# Reading an Interface: A Two-Helix Binder on a DUF1330 Protein

The target is a DUF1330 domain-containing protein from Alphaproteobacteria, and the binder is a 93-residue minibinder.

Target sequence: MAAYVIFDAPPGGDLEAMKPYREKAWDTLVPYGGRPIVRTGDIEVREVRRDKSWTPTRLLIIEFPTLAAARAWHESPEYQALLPLRLNARGPDNMLIVGGVAD

Starting binder sequence: SKHLSKAAQKLAKKYEKKLKKLAEKYLKKLKKVKSPKEADKLLKKARKEFAKEARKMSKIKGVSDKTKDEVKEVMYRVAVDFNRRFEAIAKSQ

Predicted complex (target, then binder):
Amino acid sequence: MAAYVIFDAPPGGDLEAMKPYREKAWDTLVPYGGRPIVRTGDIEVREVRRDKSWTPTRLLIIEFPTLAAARAWHESPEYQALLPLRLNARGPDNMLIVGGVAD
Amino acid sequence: SKHLSKAAQKLAKKYEKKLKKLAEKYLKKLKKVKSPKEADKLLKKARKEFAKEARKMSKIKGVSDKTKDEVKEVMYRVAVDFNRRFEAIAKSQ
């Protein structure tokens, strides 16, 4: 049963400071079988909840072979070592781990 | 992907072979494991070795980012298969 990590990243931030995170984060995915399947700023917002705003500027969806693998990746020493670079450069993203359709 | 350049094909084949050997090694060891704690320990060790190979590939000089991305897709496929098979075997024990 596949699982998905979804990042809804806020606009802006220090692009130069983000560079080492962007360059190395993929390497942390490999041992867990994480594969980016969506990586885009081409986003069309078609509906928003009443009295809310939601203006996503970049969406990343990473497919994992299992929910356990997605959780283990997020908790991994390798990814956790990179996380402060993103937090310091841009702050937190909205980020989800979700299970896929069960077999 | 199916559209690998000639340089990417050679490099992808090298890392595919390396990762498949690692996968085979750890899946064999898993079949001899007697507890979930031992299985978790093996998985952590295997993942560290996969990470080491991913870093080696990422650091190769004289290879374009596009070529590296192509090789990463092949490495992803091997790692997906390994993680699925490892979990299936661990659950059956």

All the structures and outcomes below are computed, not measured, and any of them may be mistaken.

## The site

The binder lays its second and third helices across the target. Target helix residues Asp27, Val30, Pro31, Tyr32, Leu67, Ala68, Ala69, Ala72, Glu75 and Glu78 form much of the site. Arg35 sits on a strand, while Met1, Gly33, Gly34, Pro65 and Thr66 lie in loops. The surface is largely apolar, with charged residues among the prolines and alanines.

Each candidate is made from the parent, meaning the best design so far, and replaces it only if it is predicted to bind better. Try answering each question before reading on.

## Helix 3 beside Trp26, Arg35 and Pro65

Suppose Lys72→Ser were introduced into the binder. What would happen to its binding? In the parent, Lys72 on helix 3 lies against the target's Trp26.

Prediction: It would probably weaken, and by a large margin. The model no longer places the binder with confidence, so there are no new contacts to read. A likely reason is the loss of a positive charge close to the target's acidic Asp27. The parent stays as it was.

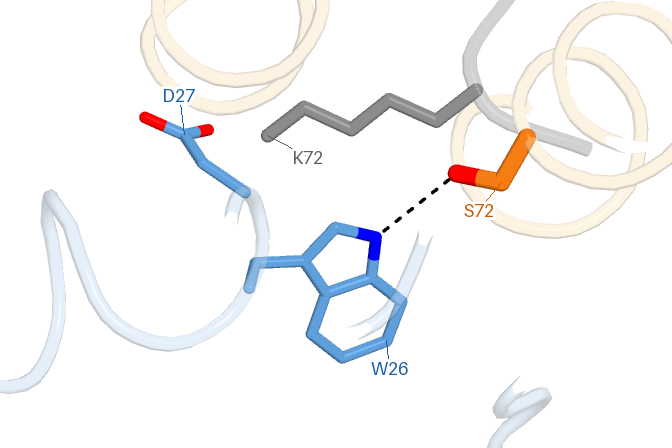
Close-up of Lys72→Ser near target residues Trp26 and Asp27, with the old side chain gray, the new one orange and the target blue. Here and below, any dashes link polar atoms that lie close in one sampled model; a bond that most other predictions lack is treated as absent in the text.

Predict the outcome of Glu73→Lys with Tyr76→Phe on complex formation with the target. The binder's Glu73 forms a salt bridge with the target's Arg35, and Tyr76 sits against Gly34 and Arg35.

Prediction: Complex formation is predicted to be nearly unaffected, so the parent is kept. Lys73 finds no lasting partner, but Phe76 spreads over Trp26, Leu29, Val30, Gly34, Arg35 and Pro36. The wider aromatic contact may offset the lost salt bridge, though the pair cannot show this for certain.

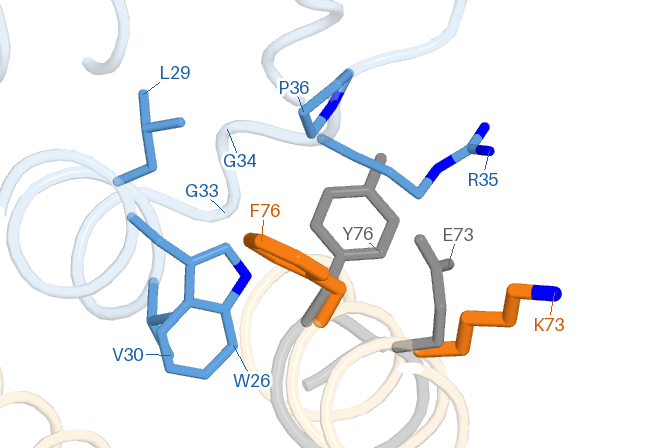
Close-up of Tyr76→Phe and Glu73→Lys among target residues Trp26, Leu29, Val30, Gly33, Gly34, Arg35 and Pro36.

True or false: relative to the parent, Arg84→Val would favor binding to the target. Arg84, on helix 3 of the binder, rests on the target's Pro65.

Prediction: False; binding would be about the same, and the parent remains. Val84 only grazes Pro65. The arginine probably contributes little here, since its shorter, uncharged replacement costs nothing noticeable.

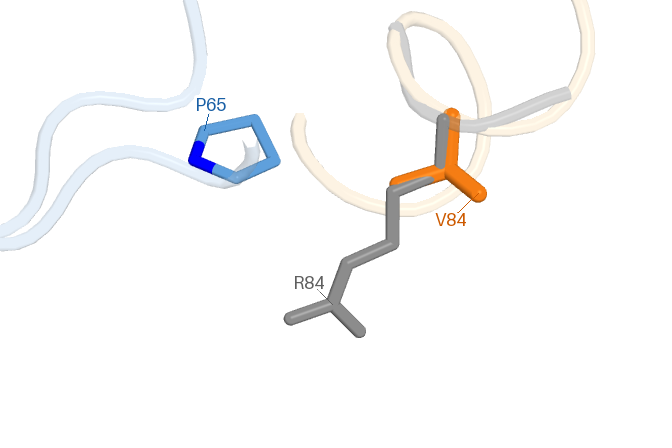
Close-up of Arg84→Val beside target residue Pro65.

## Around Pro31 and Tyr32

Classify the effect of Arg47→Glu on binding to the target as increased, decreased, or unchanged. Arg47, on helix 2 of the binder, covers the target's Pro31 and Tyr32.

Prediction: Decreased, strongly. The modelled complex loses its well-defined arrangement, and the parent is retained. A negative charge probably suits this largely apolar patch poorly; arginine, though also charged, has a long carbon chain to lay across it.

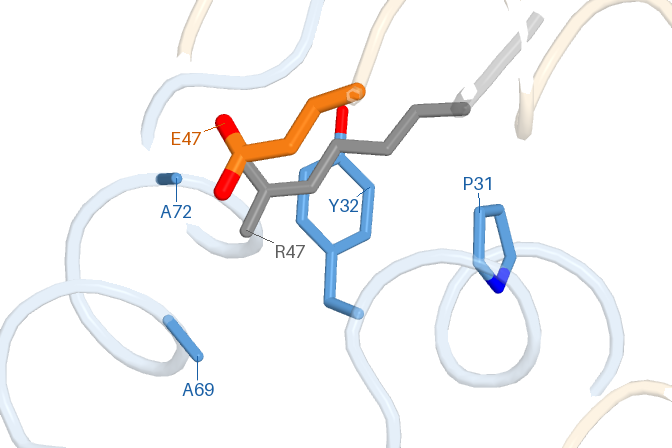
Close-up of Arg47→Glu near target residues Pro31, Tyr32, Ala69 and Ala72.

Suppose Lys72→Ile and Glu87→Gln were introduced together. What would happen to binding? Lys72 lies against the target's Trp26, while Glu87, further along helix 3, hydrogen-bonds to and rests on Thr66.

Prediction: It would probably weaken greatly, leaving the parent in place. Neither new side chain has a reliably placed contact. Each edit removes a charge, which may be the trouble, but the pair does not say which loss matters more.

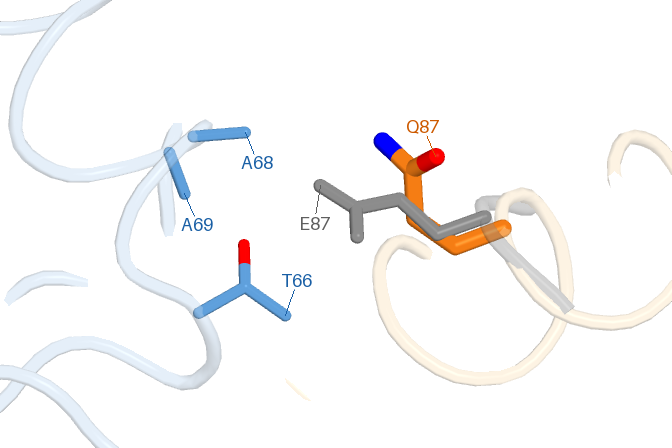
Close-up of Glu87→Gln, laid onto the earlier design's pose, near target residues Thr66, Ala68 and Ala69.

Predict the outcome of Phe50→Ile on complex formation with the target. Phe50, on helix 2 of the binder, sits against Pro31.

Prediction: Complex formation is predicted to be plainly favoured, and Ile50 is carried forward in the new parent. Ile50 meets both Val30 and Pro31 on the target. Nearby, the binder's Tyr76 gains Leu29 while Ala79 gives up Val30. The smaller, branched side chain perhaps fits this apolar spot better than the ring.

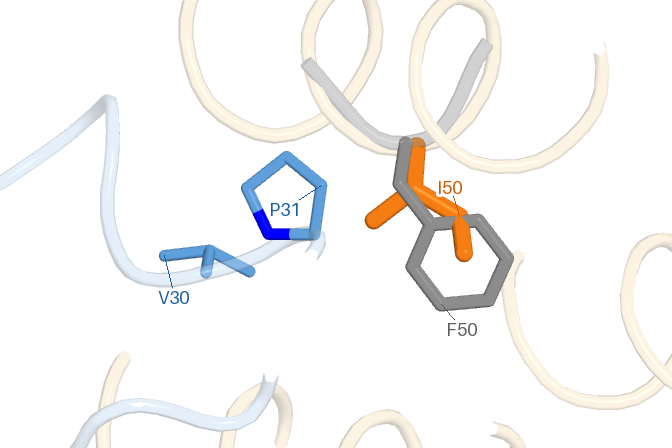
Close-up of Phe50→Ile beside target residues Val30 and Pro31.

True or false: relative to the parent, Arg47→Thr with Tyr76→Ile would favor binding to the target. Arg47 covers Pro31 and Tyr32; Tyr76 now reaches Leu29, Val30, Gly34, Arg35 and Pro36.

Prediction: False; it would disfavor binding, and the parent stands. Thr47 hydrogen-bonds to Tyr32 but leaves Pro31, and Ile76 keeps only Val30 and gains Gly33. The binder's Arg55 gains a salt bridge with Glu78, yet Glu73 loses its own with Arg35. Losing the aromatic ring at 76 may contribute, but the two edits are not separated.

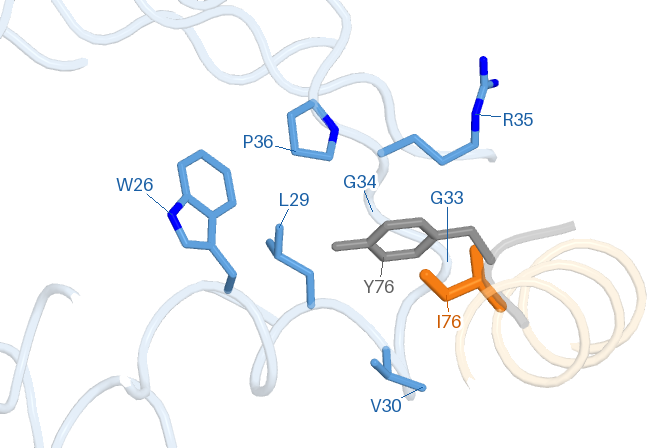
Close-up of Tyr76→Ile among target residues Trp26, Leu29, Val30, Gly33, Gly34, Arg35 and Pro36.

Classify the effect of Arg47→Phe on binding to the target as increased, decreased, or unchanged. The arginine still spans Pro31 and Tyr32.

Prediction: Increased, by a large margin; Phe47 joins Ile50 in the new parent. The ring settles against the target's Tyr32, Ala69 and Ala72. Elsewhere, Ala51 gains Pro31 and Lys72 gains Asp27, while Ile50 and Ala54 lose Val30. A large, uncharged aromatic probably matches this apolar patch better than arginine does.

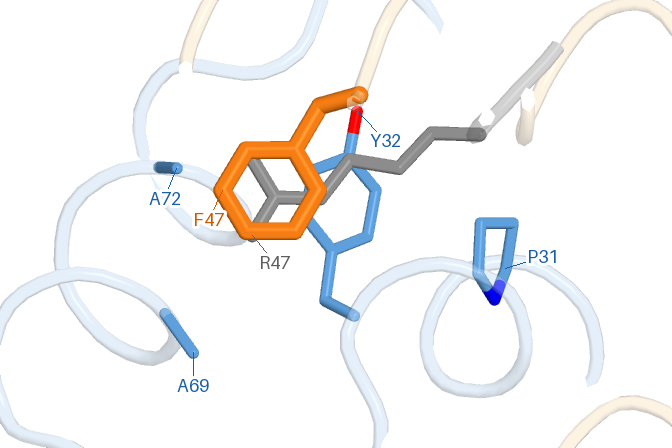
Close-up of Arg47→Phe near target residues Pro31, Tyr32, Ala69 and Ala72.

## From Asp27 to Pro65 and Met1

Suppose Lys72→Asn and Asn83→Met were introduced into the binder. What would happen to its binding? In this parent, Lys72 has a salt bridge with Asp27 and also touches Val30, and Asn83 rests on Pro65.

Prediction: It would probably weaken severely, so neither edit is kept. Asn72 retains only Val30, whereas Met83 adds Tyr32 to Pro65. The missing salt bridge is a plausible cause, although the bulkier Met83 could share the blame.

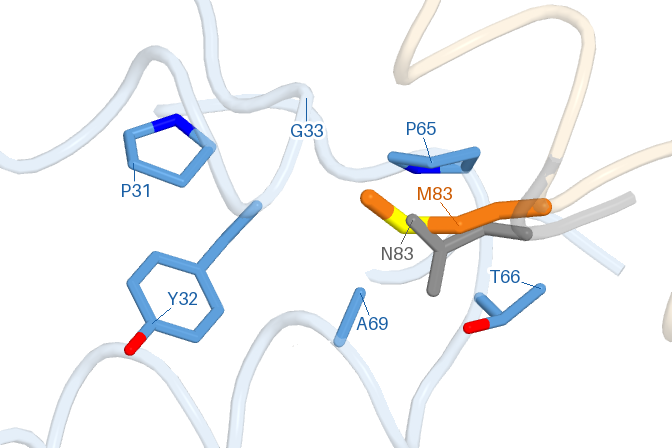
Close-up of Asn83→Met near target residues Pro31, Tyr32, Gly33, Pro65, Thr66 and Ala69.

Predict the outcome of Ala54→Leu on complex formation with the target. Ala54, on helix 2 of the binder, has only marginal contact with Pro31.

Prediction: Predicted to leave complex formation about where it was, and the parent keeps its alanine. Leu54 reaches both Val30 and Pro31. The contacts do not explain why this extra apolar coverage brings no clear gain.

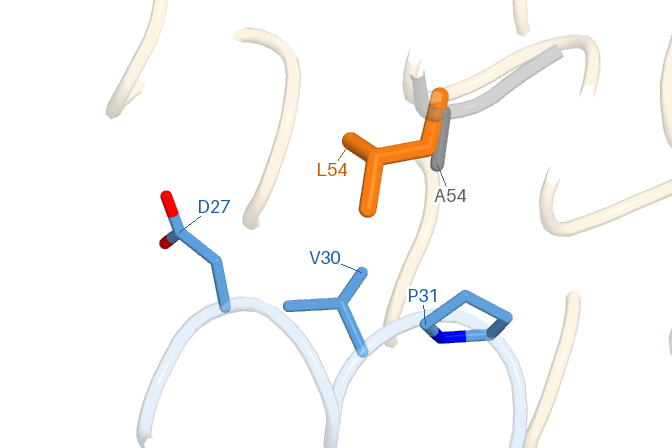
Close-up of Ala54→Leu beside target residues Asp27, Val30 and Pro31.

True or false: relative to the parent, Glu87→Gln would favor binding to the target. The side chain of Glu87 now hydrogen-bonds to the backbone of the target's Met1, and it also rests on Thr66.

Prediction: False; it would strongly disfavor binding, and the parent is unchanged. No dependable arrangement remains to inspect. Glutamine is almost the same size as glutamate, so the lost negative charge is the likely reason.

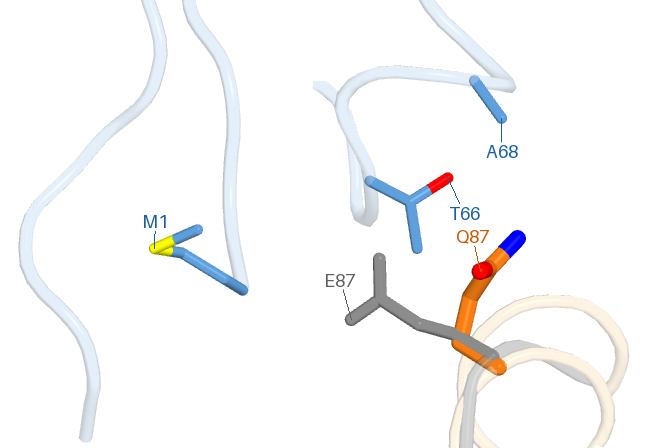
Close-up of Glu87→Gln, laid onto the earlier design's pose, near target residues Met1, Thr66 and Ala68.

Classify the effect of Lys48→Arg with Asn83→Ala on binding to the target as increased, decreased, or unchanged. Lys48, on helix 2, has no lasting target contact; Asn83 rests on Pro65.

Prediction: Increased, plainly; both edits enter the new parent. Arg48 just reaches Tyr32, and Ala83 stays against Pro65. The binder's Leu43 gains Ala68 and Val80 gains Pro65. A small apolar residue at 83 may suit the proline better than asparagine, but the edits are not tested apart.

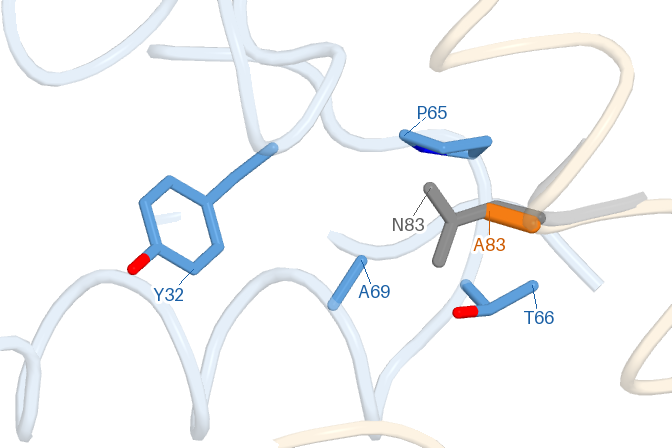
Close-up of Asn83→Ala near target residues Tyr32, Pro65, Thr66 and Ala69.

## Charged ends and the surface between

Suppose Glu73→Asp and Glu87→Arg were introduced into the binder. What would happen to its binding? Glu73 is paired with the target's Arg35, and Glu87 holds the backbone of Met1 and touches Thr66.

Prediction: It would probably weaken drastically, and the parent is kept. Neither replacement has a trustworthy placement. Reversing the charge at 87 is a likely problem, while the share due to the shorter Asp73 remains unknown.

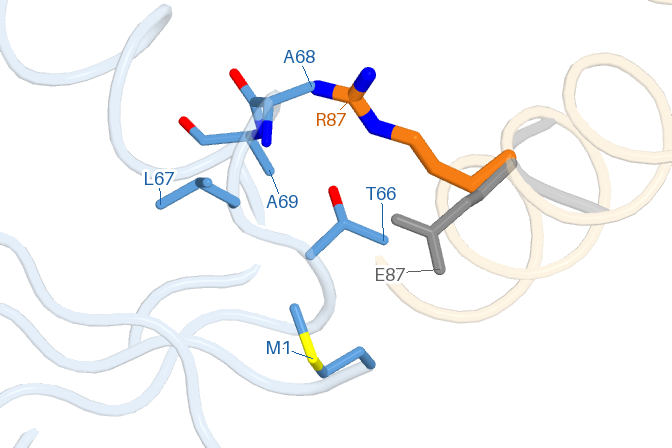
Close-up of Glu87→Arg, laid onto the earlier design's pose, near target residues Met1, Thr66, Leu67, Ala68 and Ala69.

Predict the outcome of Arg48→Gln with Tyr76→Phe on complex formation with the target. Arg48 just reaches Tyr32, and Tyr76 sits against Gly33, Gly34 and Arg35.

Prediction: Predicted to leave complex formation much the same, so the parent stays. Gln48 makes faint contact with Tyr32 and Pro77, and Phe76 keeps all three of tyrosine's neighbours. The aromatic ring probably matters more at 76 than the hydroxyl.

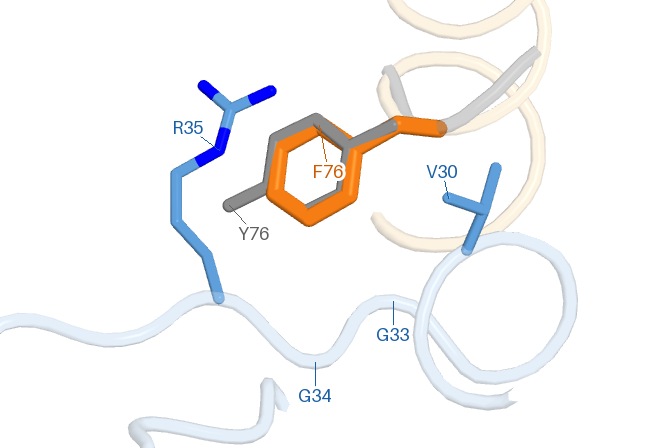
Close-up of Tyr76→Phe beside target residues Val30, Gly33, Gly34 and Arg35.

True or false: relative to the parent, Glu73→Ala with Glu87→Arg would favor binding to the target. The two glutamates again engage Arg35 at one end and Met1 with Thr66 at the other.

Prediction: False; it would disfavor binding by a wide margin, and the parent holds. The binder moves to a different pose, in which neither new residue has a stable target contact. Both edits remove a negative charge, a probable cause that cannot be divided between them.

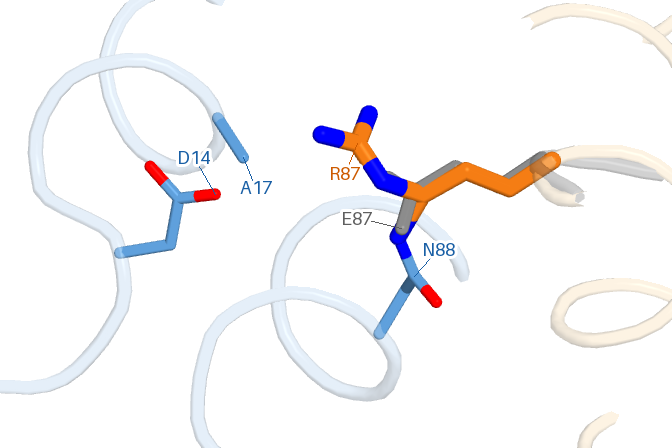
Close-up of Glu87→Arg, with the old binder laid onto the new pose, near target residues Asp14, Ala17 and Asn88.

Classify the effect of Ala83→Arg on binding to the target as increased, decreased, or unchanged. Ala83, on helix 3 of the binder, lies against Pro65.

Prediction: Decreased, heavily; the alanine is retained. The model offers no reliable placement for Arg83. A long, charged side chain is probably too large for a position where a small one sits close to the target.

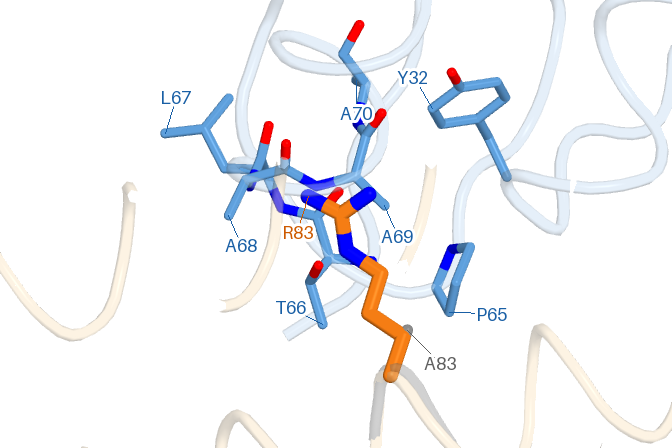
Close-up of Ala83→Arg, laid onto the earlier design's pose, near target residues Tyr32, Pro65, Thr66, Leu67, Ala68, Ala69 and Ala70.

Suppose Ala51→Ile and Val80→Thr were introduced into the binder. What would happen to its binding? Ala51 touches Pro31, and Val80 touches Gly33 and Pro65.

Prediction: It would probably weaken sharply, leaving the parent in place. Ile51 reaches Pro31, Tyr32 and Glu78, and Phe47 gains Pro31, but Thr80 loses Gly33. Added bulk at 51 or added polarity at 80 may be unwelcome; the contacts alone do not settle it.

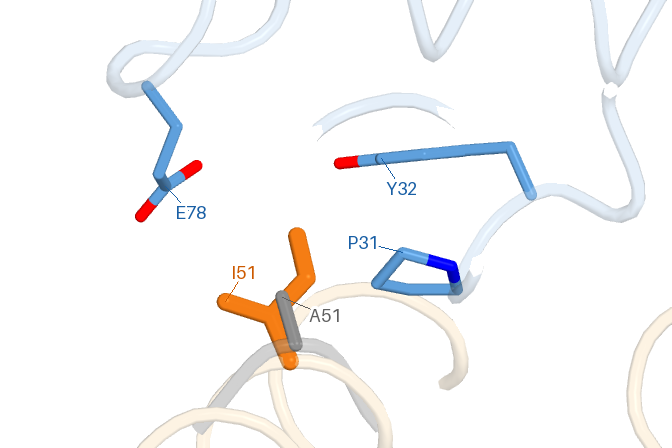
Close-up of Ala51→Ile near target residues Pro31, Tyr32 and Glu78.

## The design that stands

The best design is the parent carrying Arg47→Phe, Lys48→Arg, Phe50→Ile and Asn83→Ala. It is predicted to bind far better than the start.

Final binder sequence: SKHLSKAAQKLAKKYEKKLKKLAEKYLKKLKKVKSPKEADKLLKKAFREIAKEARKMSKIKGVSDKTKDEVKEVMYRVAVDFARRFEAIAKSQ

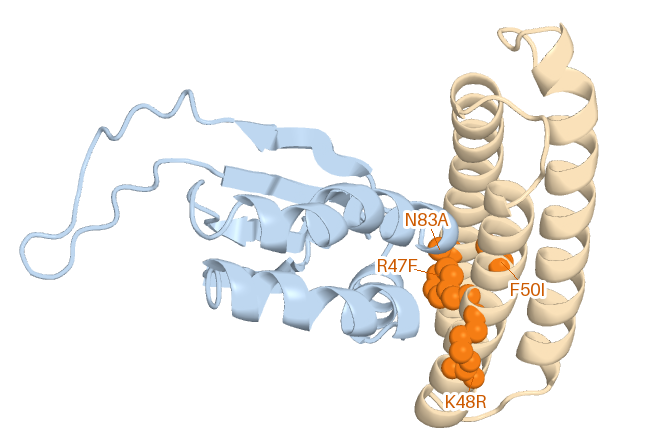
The whole final complex, with the target pale blue, the binder pale orange and the side chains that differ from the start shown as orange spheres.

## What this target wants from a binder

On helix 2, the predictions favor a large aromatic at 47, against Tyr32, Ala69 and Ala72, and isoleucine at 50, against Pro31. Glutamate at 47 is best avoided. Position 54 tolerates either alanine or leucine.

On helix 3, they favor a positive charge at 72 to pair with Asp27: every uncharged replacement fares far worse, though only serine is tried alone. They also favor glutamate at 87, near Met1 and Thr66, where even glutamine alone is costly. An aromatic suits 76, and phenylalanine serves about as well as tyrosine, though it is tried only in pairs. At 83, small is the safer choice: arginine alone fares badly, as does methionine in a pair.

Some lessons stay open. Glu73 pairs with Arg35, yet lysine there, alongside Phe76, costs little; aspartate and alanine fail only in the company of Arg87. Keeping Ala51 and Val80 is prudent, but their edits come together. Positions 48 and 84 appear forgiving. Overall, the predictions favor apolar side chains over the proline and alanine surface, with charges kept where they meet an opposite partner or the Met1 end.